Student: The target is a SnoaL-like domain-containing protein, with this sequence: MTTDSPAQTVQRLFPLLAEGNSAEAAALFADSVSFSIPHPPGIPWVPEVHSAEDMRTFFELLQTHVQAKEFDLRQVIAEGDDVVLIGRMVSQVKKTGRDIDTAFALHATVQDGLITRYHLYEDSYAVAQAYFGD

The starting design is a minibinder: PRFKVKFGDNGKVKALFYEMLIELNAYEEEVRNSGLSREEVERILEEAYREAMEELERLAREIEREERRRRRRR

This is the structural model for those sequences.
Amino acid sequence: MTTDSPAQTVQRLFPLLAEGNSAEAAALFADSVSFSIPHPPGIPWVPEVHSAEDMRTFFELLQTHVQAKEFDLRQVIAEGDDVVLIGRMVSQVKKTGRDIDTAFALHATVQDGLITRYHLYEDSYAVAQAYFGD
Amino acid sequence: PRFKVKFGDNGKVKALFYEMLIELNAYEEEVRNSGLSREEVERILEEAYREAMEELERLAREIEREERRRRRRR
Repeated sequence: MTTDSPAQTVQRLFPLLAEGNSAEAAALFADSVSFSIPHPPGIPWVPEVHSAEDMRTFFELLQTHVQAKEFDLRQVIAEGDDVVLIGRMVSQVKKTGRDIDTAFALHATVQDGLITRYHLYEDSYAVAQAYFGD
Repeated sequence: PRFKVKFGDNGKVKALFYEMLIELNAYEEEVRNSGLSREEVERILEEAYREAMEELERLAREIEREERRRRRRR
């Protein structure tokens, strides 16, 4: 591939993750990563992340615990090194069979061709309801 | 514009969707910066997304058909 924009770099995660290529997805990240996903306590797929190696663990936990069902990317905003993907997605929790149906925004930063920030904002109430059963 | 899809279990089909989405987002940027009216932009993009979804569905059926042939040979 020729030189990718920051937006293209971030979006390359999705086909890799769809095929279960967590190691290749993690290779898109810098050695040091700013990571944040607000979530209810006790969710098993959001570990503490500081590095690309930790991003690999996160992607593997996602594959273990959830299954993508729908994806609706509504807007891609890019400025300088920053990218924000905005949309809505449905993911099934494998343990419970219930769906997380949520709007989302993903804020990523790309420096020197590698992702240095991965901050996901989603409906944590929807996550809690799907996983814990209330 | 929106490119919504419901996924089955096939990872190759999901990956194809995401690869097509990357190209569509690049195309959308070009069309929005072209100087065309808002209505023309939306018409062009809606048609592009429709055509991409039709192509995705066709390719997905072919991938699934080929996988069924391989299973029957076992």

All structures and binding effects discussed here are computed, not measured.

What happens when the binder's leucine 59 goes to glutamate?

Tutor: Leu59, in the second helix, has no steady contact with the target. By the model, the variant is about as likely to bind as the starting design, which remains the baseline. Glu59 makes no lasting contact either, which probably explains why the added charge matters so little.

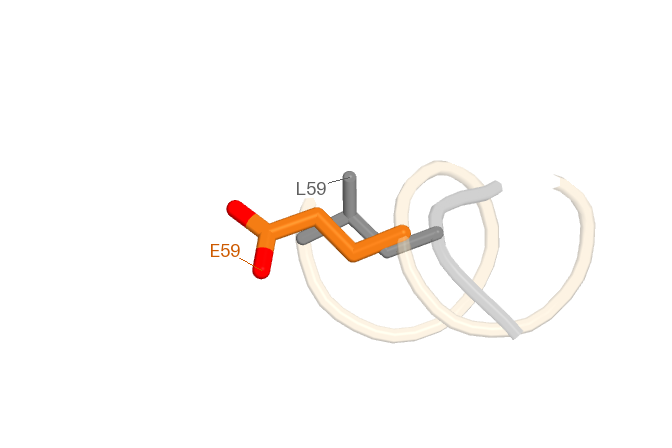
Leucine 59 to glutamate, with no target residue near enough to draw; close-ups show the old side chain in gray, the new in orange and target residues in blue. Throughout, dashed lines are the polar contacts of just the one model drawn; only those that persist from model to model count as bonds in the text.

Student: What about phenylalanine 7 to proline?

Tutor: The binder's Phe7 sits in a loop, lying against target strand residues Ala68, Lys69, Glu70 and Phe71, and its backbone hydrogen-bonds to that of Lys69. The model rates this variant less likely to bind and cannot place it reliably. Proline lacks both an aromatic ring and a backbone NH, so it may lose packing and strand pairing together.

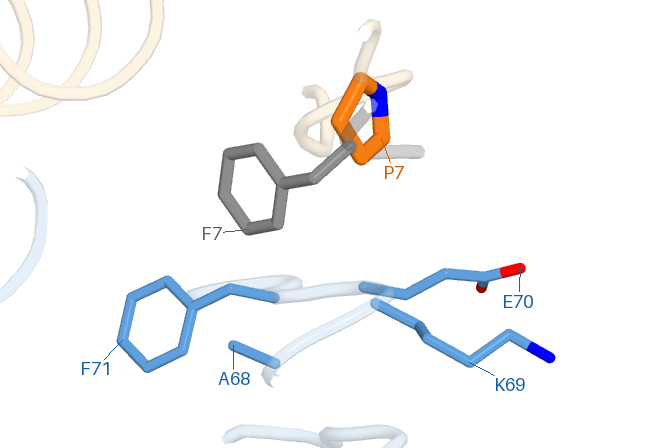
Phenylalanine 7 to proline, beside the target's Ala68, Lys69, Glu70 and Phe71.

Student: And lysine 6 to leucine, next door?

Tutor: Lys6 rests against the target's Glu70. The predicted chance of binding is essentially unchanged, and the baseline stays. Leu6 keeps that contact, and the binder's Lys4 now leans on Glu70 too. A sizeable side chain seems sufficient here, at least while Lys4 supplies a positive charge.

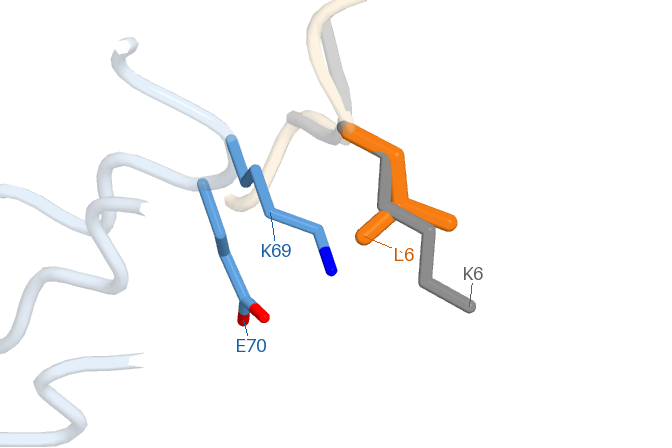
Lysine 6 to leucine, with the target's Lys69 and Glu70.

Student: Suppose asparagine 25 goes to valine, and methionine 53 to histidine?

Tutor: Asn25, in the binder's first helix, hydrogen-bonds to the target's Gln11, while Met53, in the second, has no stable contact. This variant is more likely to bind, by the model, and becomes the baseline. Val25 nestles against the target's Gln11 and Val76, and His53 stays off the interface. Nonpolar packing may suit this spot better than a hydrogen bond, though neither replacement is tested alone.

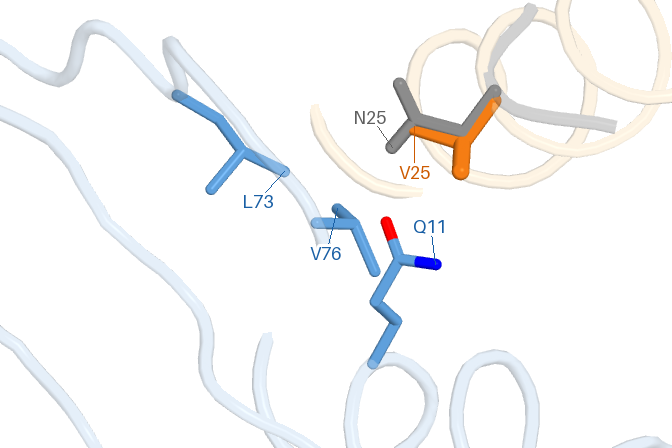
Asparagine 25 to valine, near the target's Gln11, Leu73 and Val76.

Student: How about aspartate 9 to glycine with isoleucine 22 to valine?

Tutor: Asp9, in the loop, only grazes the target's Gln67. Ile22, in the first helix, meets the target's Gln11, Arg12 and Pro15. Binding becomes far less likely in the model, and no dependable arrangement emerges. Glycine could loosen the loop and the shorter valine could leave a gap, but their effects cannot be separated.

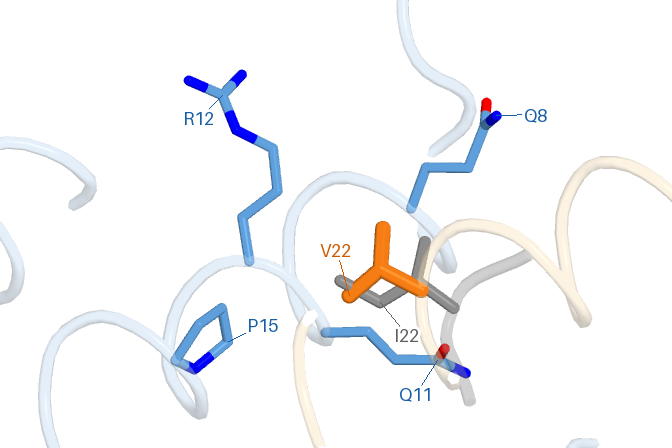
Isoleucine 22 to valine, with the target's Gln8, Gln11, Arg12 and Pro15.

Student: What if phenylalanine 7 and aspartate 9 both go to proline?

Tutor: Phe7 still lies along the target's Ala68 to Phe71, and Asp9 brushes its Gln67. The model finds this variant much less likely to bind and leaves its position uncertain. Pro7 is already unfavorable alone, and a second proline may further restrict the loop's fit to the strand.

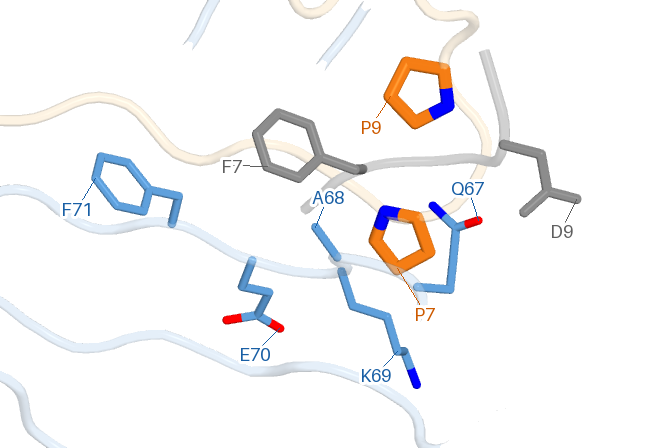
Prolines replacing phenylalanine 7 and aspartate 9, beside target residues Gln67 to Phe71.

Student: What comes of lysine 12 to arginine plus leucine 21 to methionine?

Tutor: Both are in the first helix, where Lys12 skims the target's Glu19 and Leu21 sits against its Phe71 and Leu73. Together they make binding less likely, by the model. Arg12 and Met21 keep those contacts, but the binder's Ile22 loses touch with the target's Arg12. Flexible methionine might seat the helix less snugly than branched leucine, although the arginine could also contribute.

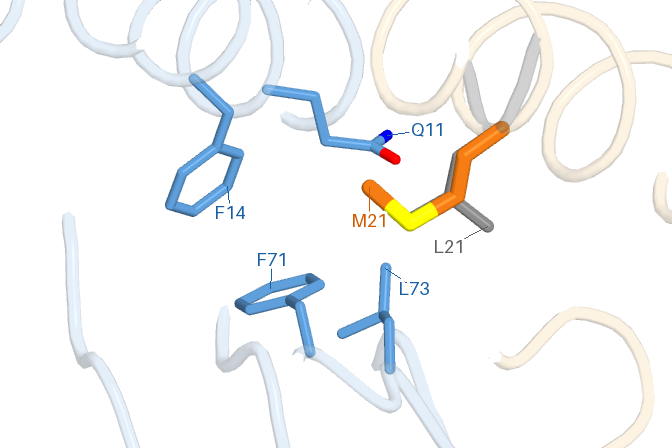
Leucine 21 to methionine, among the target's Gln11, Phe14, Phe71 and Leu73.

Student: And aspartate 9 to histidine with lysine 12 to tyrosine?

Tutor: The originals make only glancing contact, with the target's Gln67 and Glu19 respectively. The modelled likelihood of binding falls sharply, with no trustworthy placement. Such light contacts do not explain that. Perhaps these charged residues help shape the turn into the binder's first helix.

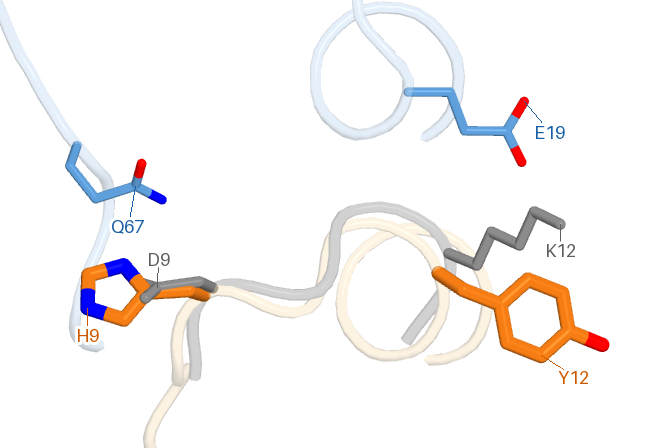
Aspartate 9 to histidine and lysine 12 to tyrosine, with the target's Glu19 and Gln67.

Student: What does lysine 4 to asparagine do?

Tutor: Lys4, in the loop, forms a salt bridge with the target's Glu70 and rests on its Asp72. The model judges the variant more likely to bind, so it is the new baseline. Asn4 keeps the Asp72 contact and gives up the bridge. In later baseline structures the binder's Lys6 pairs with Glu70, so one lysine may be enough, with a compact polar neighbor fitting more easily.

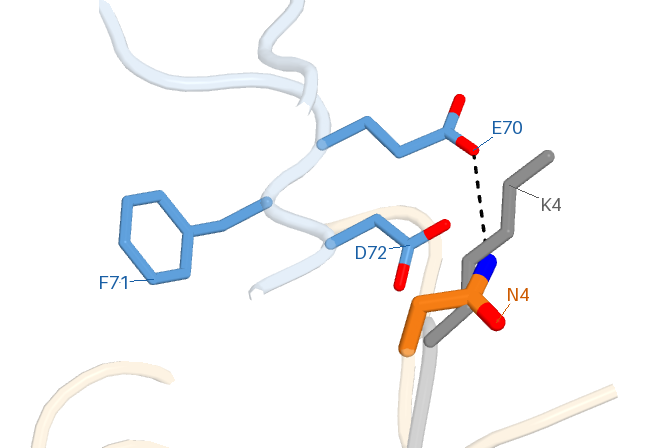
Lysine 4 to asparagine, alongside the target's Glu70, Phe71 and Asp72.

Student: How does tyrosine 18 to leucine fare?

Tutor: Tyr18 reaches from the first helix to the target's Phe14, Pro15, Ala18 and Phe71. With leucine there, the design is less likely to bind, by the model. Leu18 loses the target's Ala18 but keeps the rest, while the binder's Ile22 picks up the target's Gln8. A broad aromatic ring probably fills this nonpolar patch between helix and strand more completely.

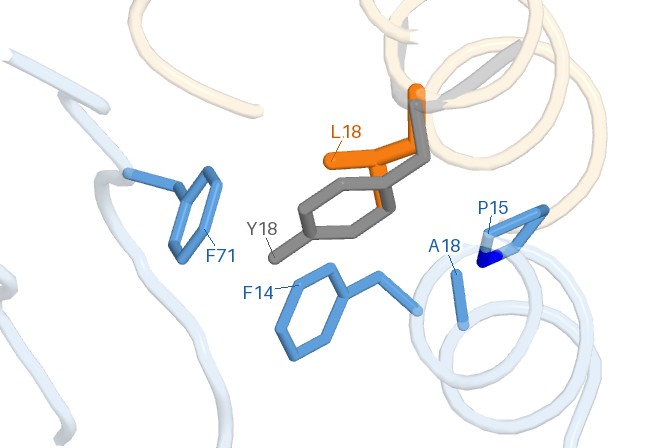
Tyrosine 18 to leucine, with the target's Phe14, Pro15, Ala18 and Phe71.

Student: What about arginine 2 to serine, valine 5 to isoleucine and lysine 14 to valine together?

Tutor: In the loop, Arg2 lies against the target's Arg74 and hydrogen-bonds to its backbone, while Val5 lightly touches target residues Lys69 to Phe71. Lys14, in the first helix, grazes the target's Ala18, Gln67 and Ala68. Predicted binding becomes more likely, and all three replacements enter the baseline. Ser2 just brushes the target's Asp72, Ile5 keeps the same light contacts, and Val14 settles against the target's Ala18. That nonpolar contact may help, as may removing a positive charge beside Arg74, but no single replacement can take the credit.

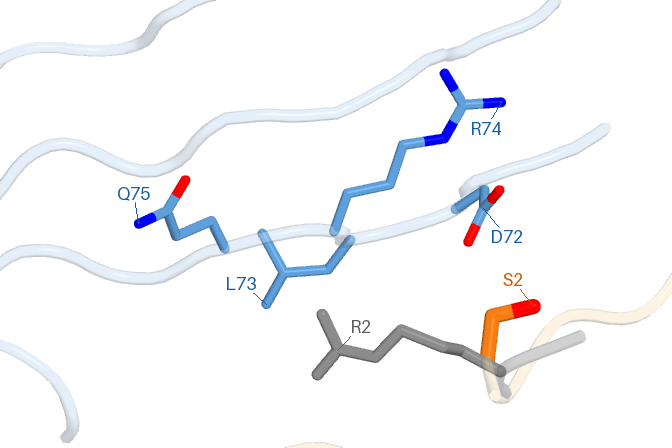
Arginine 2 to serine, near the target's Asp72, Leu73, Arg74 and Gln75.

Student: And glycine 11 to isoleucine with lysine 12 to arginine?

Tutor: Gly11, early in the first helix, skims the target's Ala18 and Glu19, and Lys12 also skims that glutamate. By the model, this pair is far less likely to bind. Both positions lose Glu19, leaving Ile11 faintly touching Ala18, although the binder's Ile5 gains a backbone hydrogen bond with the target's Phe71. Isoleucine may crowd a spot suited to glycine, but the arginine cannot be cleared of blame.

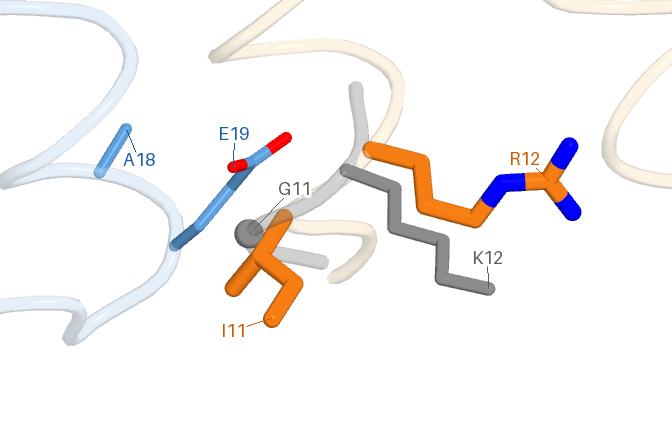
Glycine 11 to isoleucine and lysine 12 to arginine, by the target's Ala18 and Glu19.

Student: Suppose tyrosine 18 and isoleucine 22 go to methionine, and valine 25 to proline?

Tutor: These line one face of the first helix. On the target, Tyr18 covers the patch around Phe14 and Phe71, Ile22 meets Gln11 and Arg12, and Val25 meets Gln11 and Val76. The computed chance of binding drops steeply, and the binder's location is unresolved. Proline may kink the helix while flexible methionines blur its fit, though their shares are unknown.

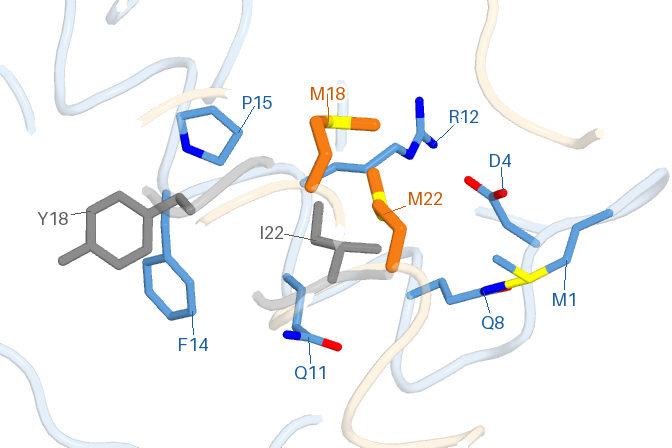
Methionines replacing tyrosine 18 and isoleucine 22, laid onto the earlier design's pose near the target's Gln11, Arg12, Phe14 and Pro15.

Student: What happens with lysine 6 to glycine?

Tutor: Lys6 now forms a salt bridge with the target's Glu70. The variant comes out much less likely to bind in the model. Gly6 makes only faint contact with the target's Lys69 and Glu70. Leucine was tolerated earlier, but it kept side-chain packing and had Lys4 nearby. Glycine offers neither packing nor charge, and may also slacken the loop.

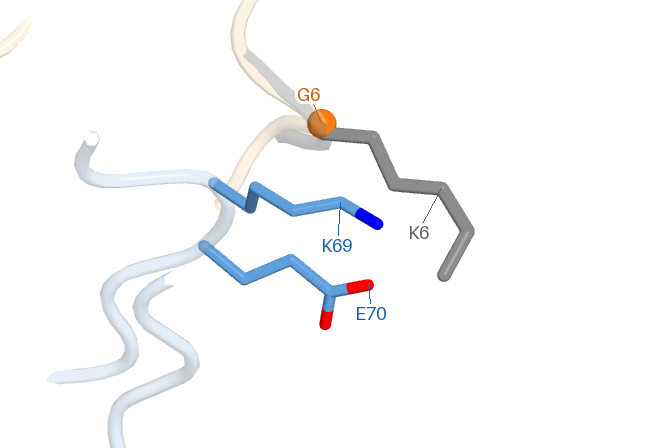
Lysine 6 to glycine, beside the target's Lys69 and Glu70.

Student: How about glycine 11 to methionine plus leucine 21 to phenylalanine?

Tutor: Gly11 sits lightly by the target's Ala18 and Glu19, and Leu21 fits against its Phe71 and Leu73. The model makes binding far less likely and settles on no convincing complex. Both replacements add bulk, so either could hold the helix away from the target.

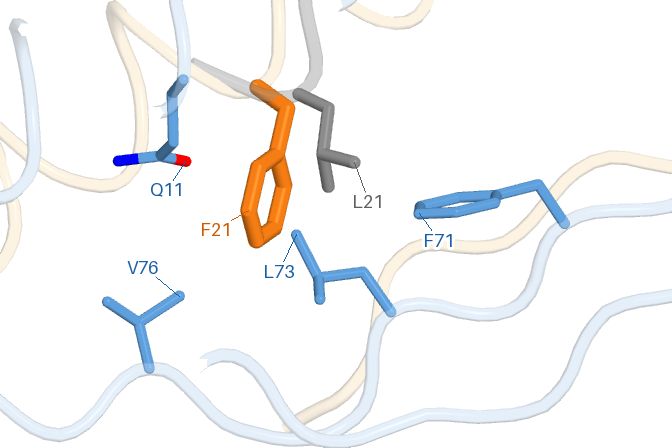
Leucine 21 to phenylalanine, with the target's Gln11, Phe71, Leu73 and Val76.

Student: And phenylalanine 7 to isoleucine with alanine 15 to serine?

Tutor: Phe7 spans the target's Ala68 to Phe71, and the binder's Ala15, in the first helix, touches the target's Pro15 and Glu19. A large fall in the predicted likelihood of binding follows. Ile7 keeps the backbone hydrogen bond to the target's Lys69 but misses Phe71, while Ser15 keeps its contacts and adds a hydrogen bond to Glu19. Losing aromatic packing is a plausible cause, though serine might also be costly in this helix.

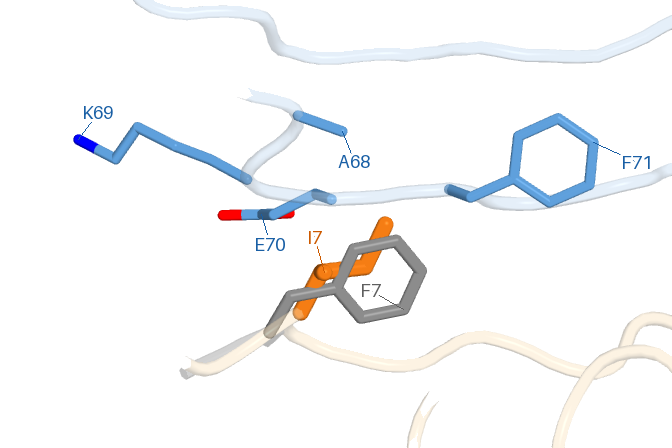
Phenylalanine 7 to isoleucine, against the target's Ala68, Lys69, Glu70 and Phe71.

Student: What of serine 2 to asparagine, tyrosine 18 to leucine and leucine 21 to methionine?

Tutor: On the target, Ser2 brushes Asp72, Tyr18 contacts Phe14, Pro15, Ala18 and Phe71, and Leu21 contacts Phe71 and Leu73. This combination is much less likely to bind, by the model. Asn2 reaches the target's Arg74, Met21 keeps its partners, and Leu18 again misses Ala18. The binder's Ile5 gains a backbone hydrogen bond to the target's Phe71, but its Phe17 loses contact with that residue. Leu18 is unfavorable alone, and the others may further disturb packing around Phe71.

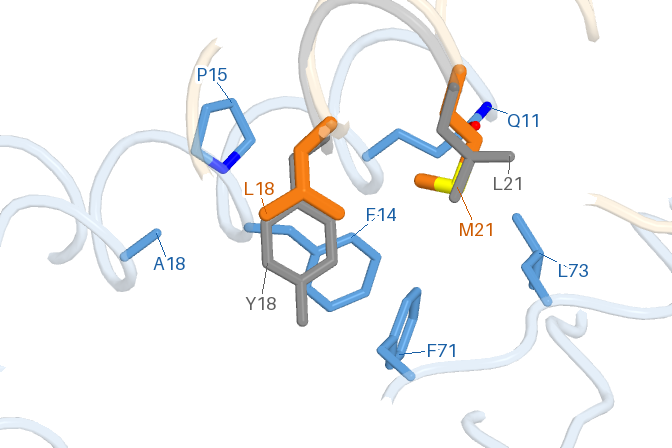
Tyrosine 18 to leucine and leucine 21 to methionine, near the target's Phe14, Pro15, Ala18, Phe71 and Leu73.

Student: What about asparagine 4 to tyrosine?

Tutor: Asn4 rests against the target's Asp72. The model considers the variant far less likely to bind. Tyr4 keeps that contact and adds a hydrogen bond to the target's Glu70, so the contacts do not account for the drop. The ring may simply be too bulky here.

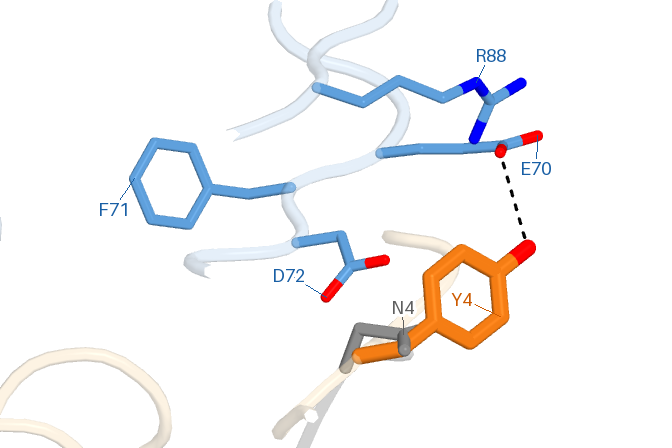
Asparagine 4 to tyrosine, with the target's Glu70, Phe71, Asp72 and Arg88.

Student: Which design is best overall?

Tutor: The baseline carrying Ser2, Asn4, Ile5, Val14, Val25 and His53. By the model, it is far more likely to bind than the starting design, and its interface is confidently predicted. Its sequence is: PSFNIKFGDNGKVVALFYEMLIELVAYEEEVRNSGLSREEVERILEEAYREAHEELERLAREIEREERRRRRRR

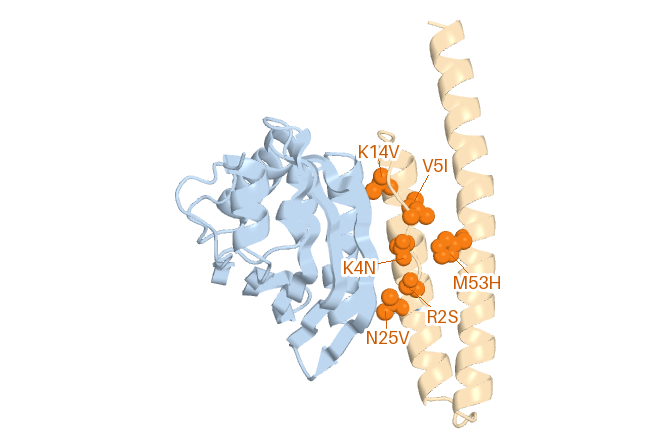
The final complex, with the target pale blue, the binder pale orange and side chains that differ from the start as orange spheres.

Student: So what does this target want from a binder?

Tutor: The predictions favor nonpolar packing around the target's Phe71, with aromatic rings at binder positions 7, 17 and 18, and leucine at 21. Along the first helix, the favored design uses small Val14 and Ala15 against the target's helix, Ile22 against its Gln11 and Arg12, and Val25 reaching its Val76. In the binder's loop, the predictions favor a backbone hydrogen bond from position 7 to the target's Lys69, lysine at 6 facing its Glu70, and compact, polar asparagine at 4.

They argue against proline at binder position 7, glycine at 6, tyrosine at 4 and leucine at 18. Bulk at 11 and replacements at 9, 12, 21 or 22 also look risky, though that evidence comes only from combined changes. Throughout, a close fit appears to count for more than an extra hydrogen bond.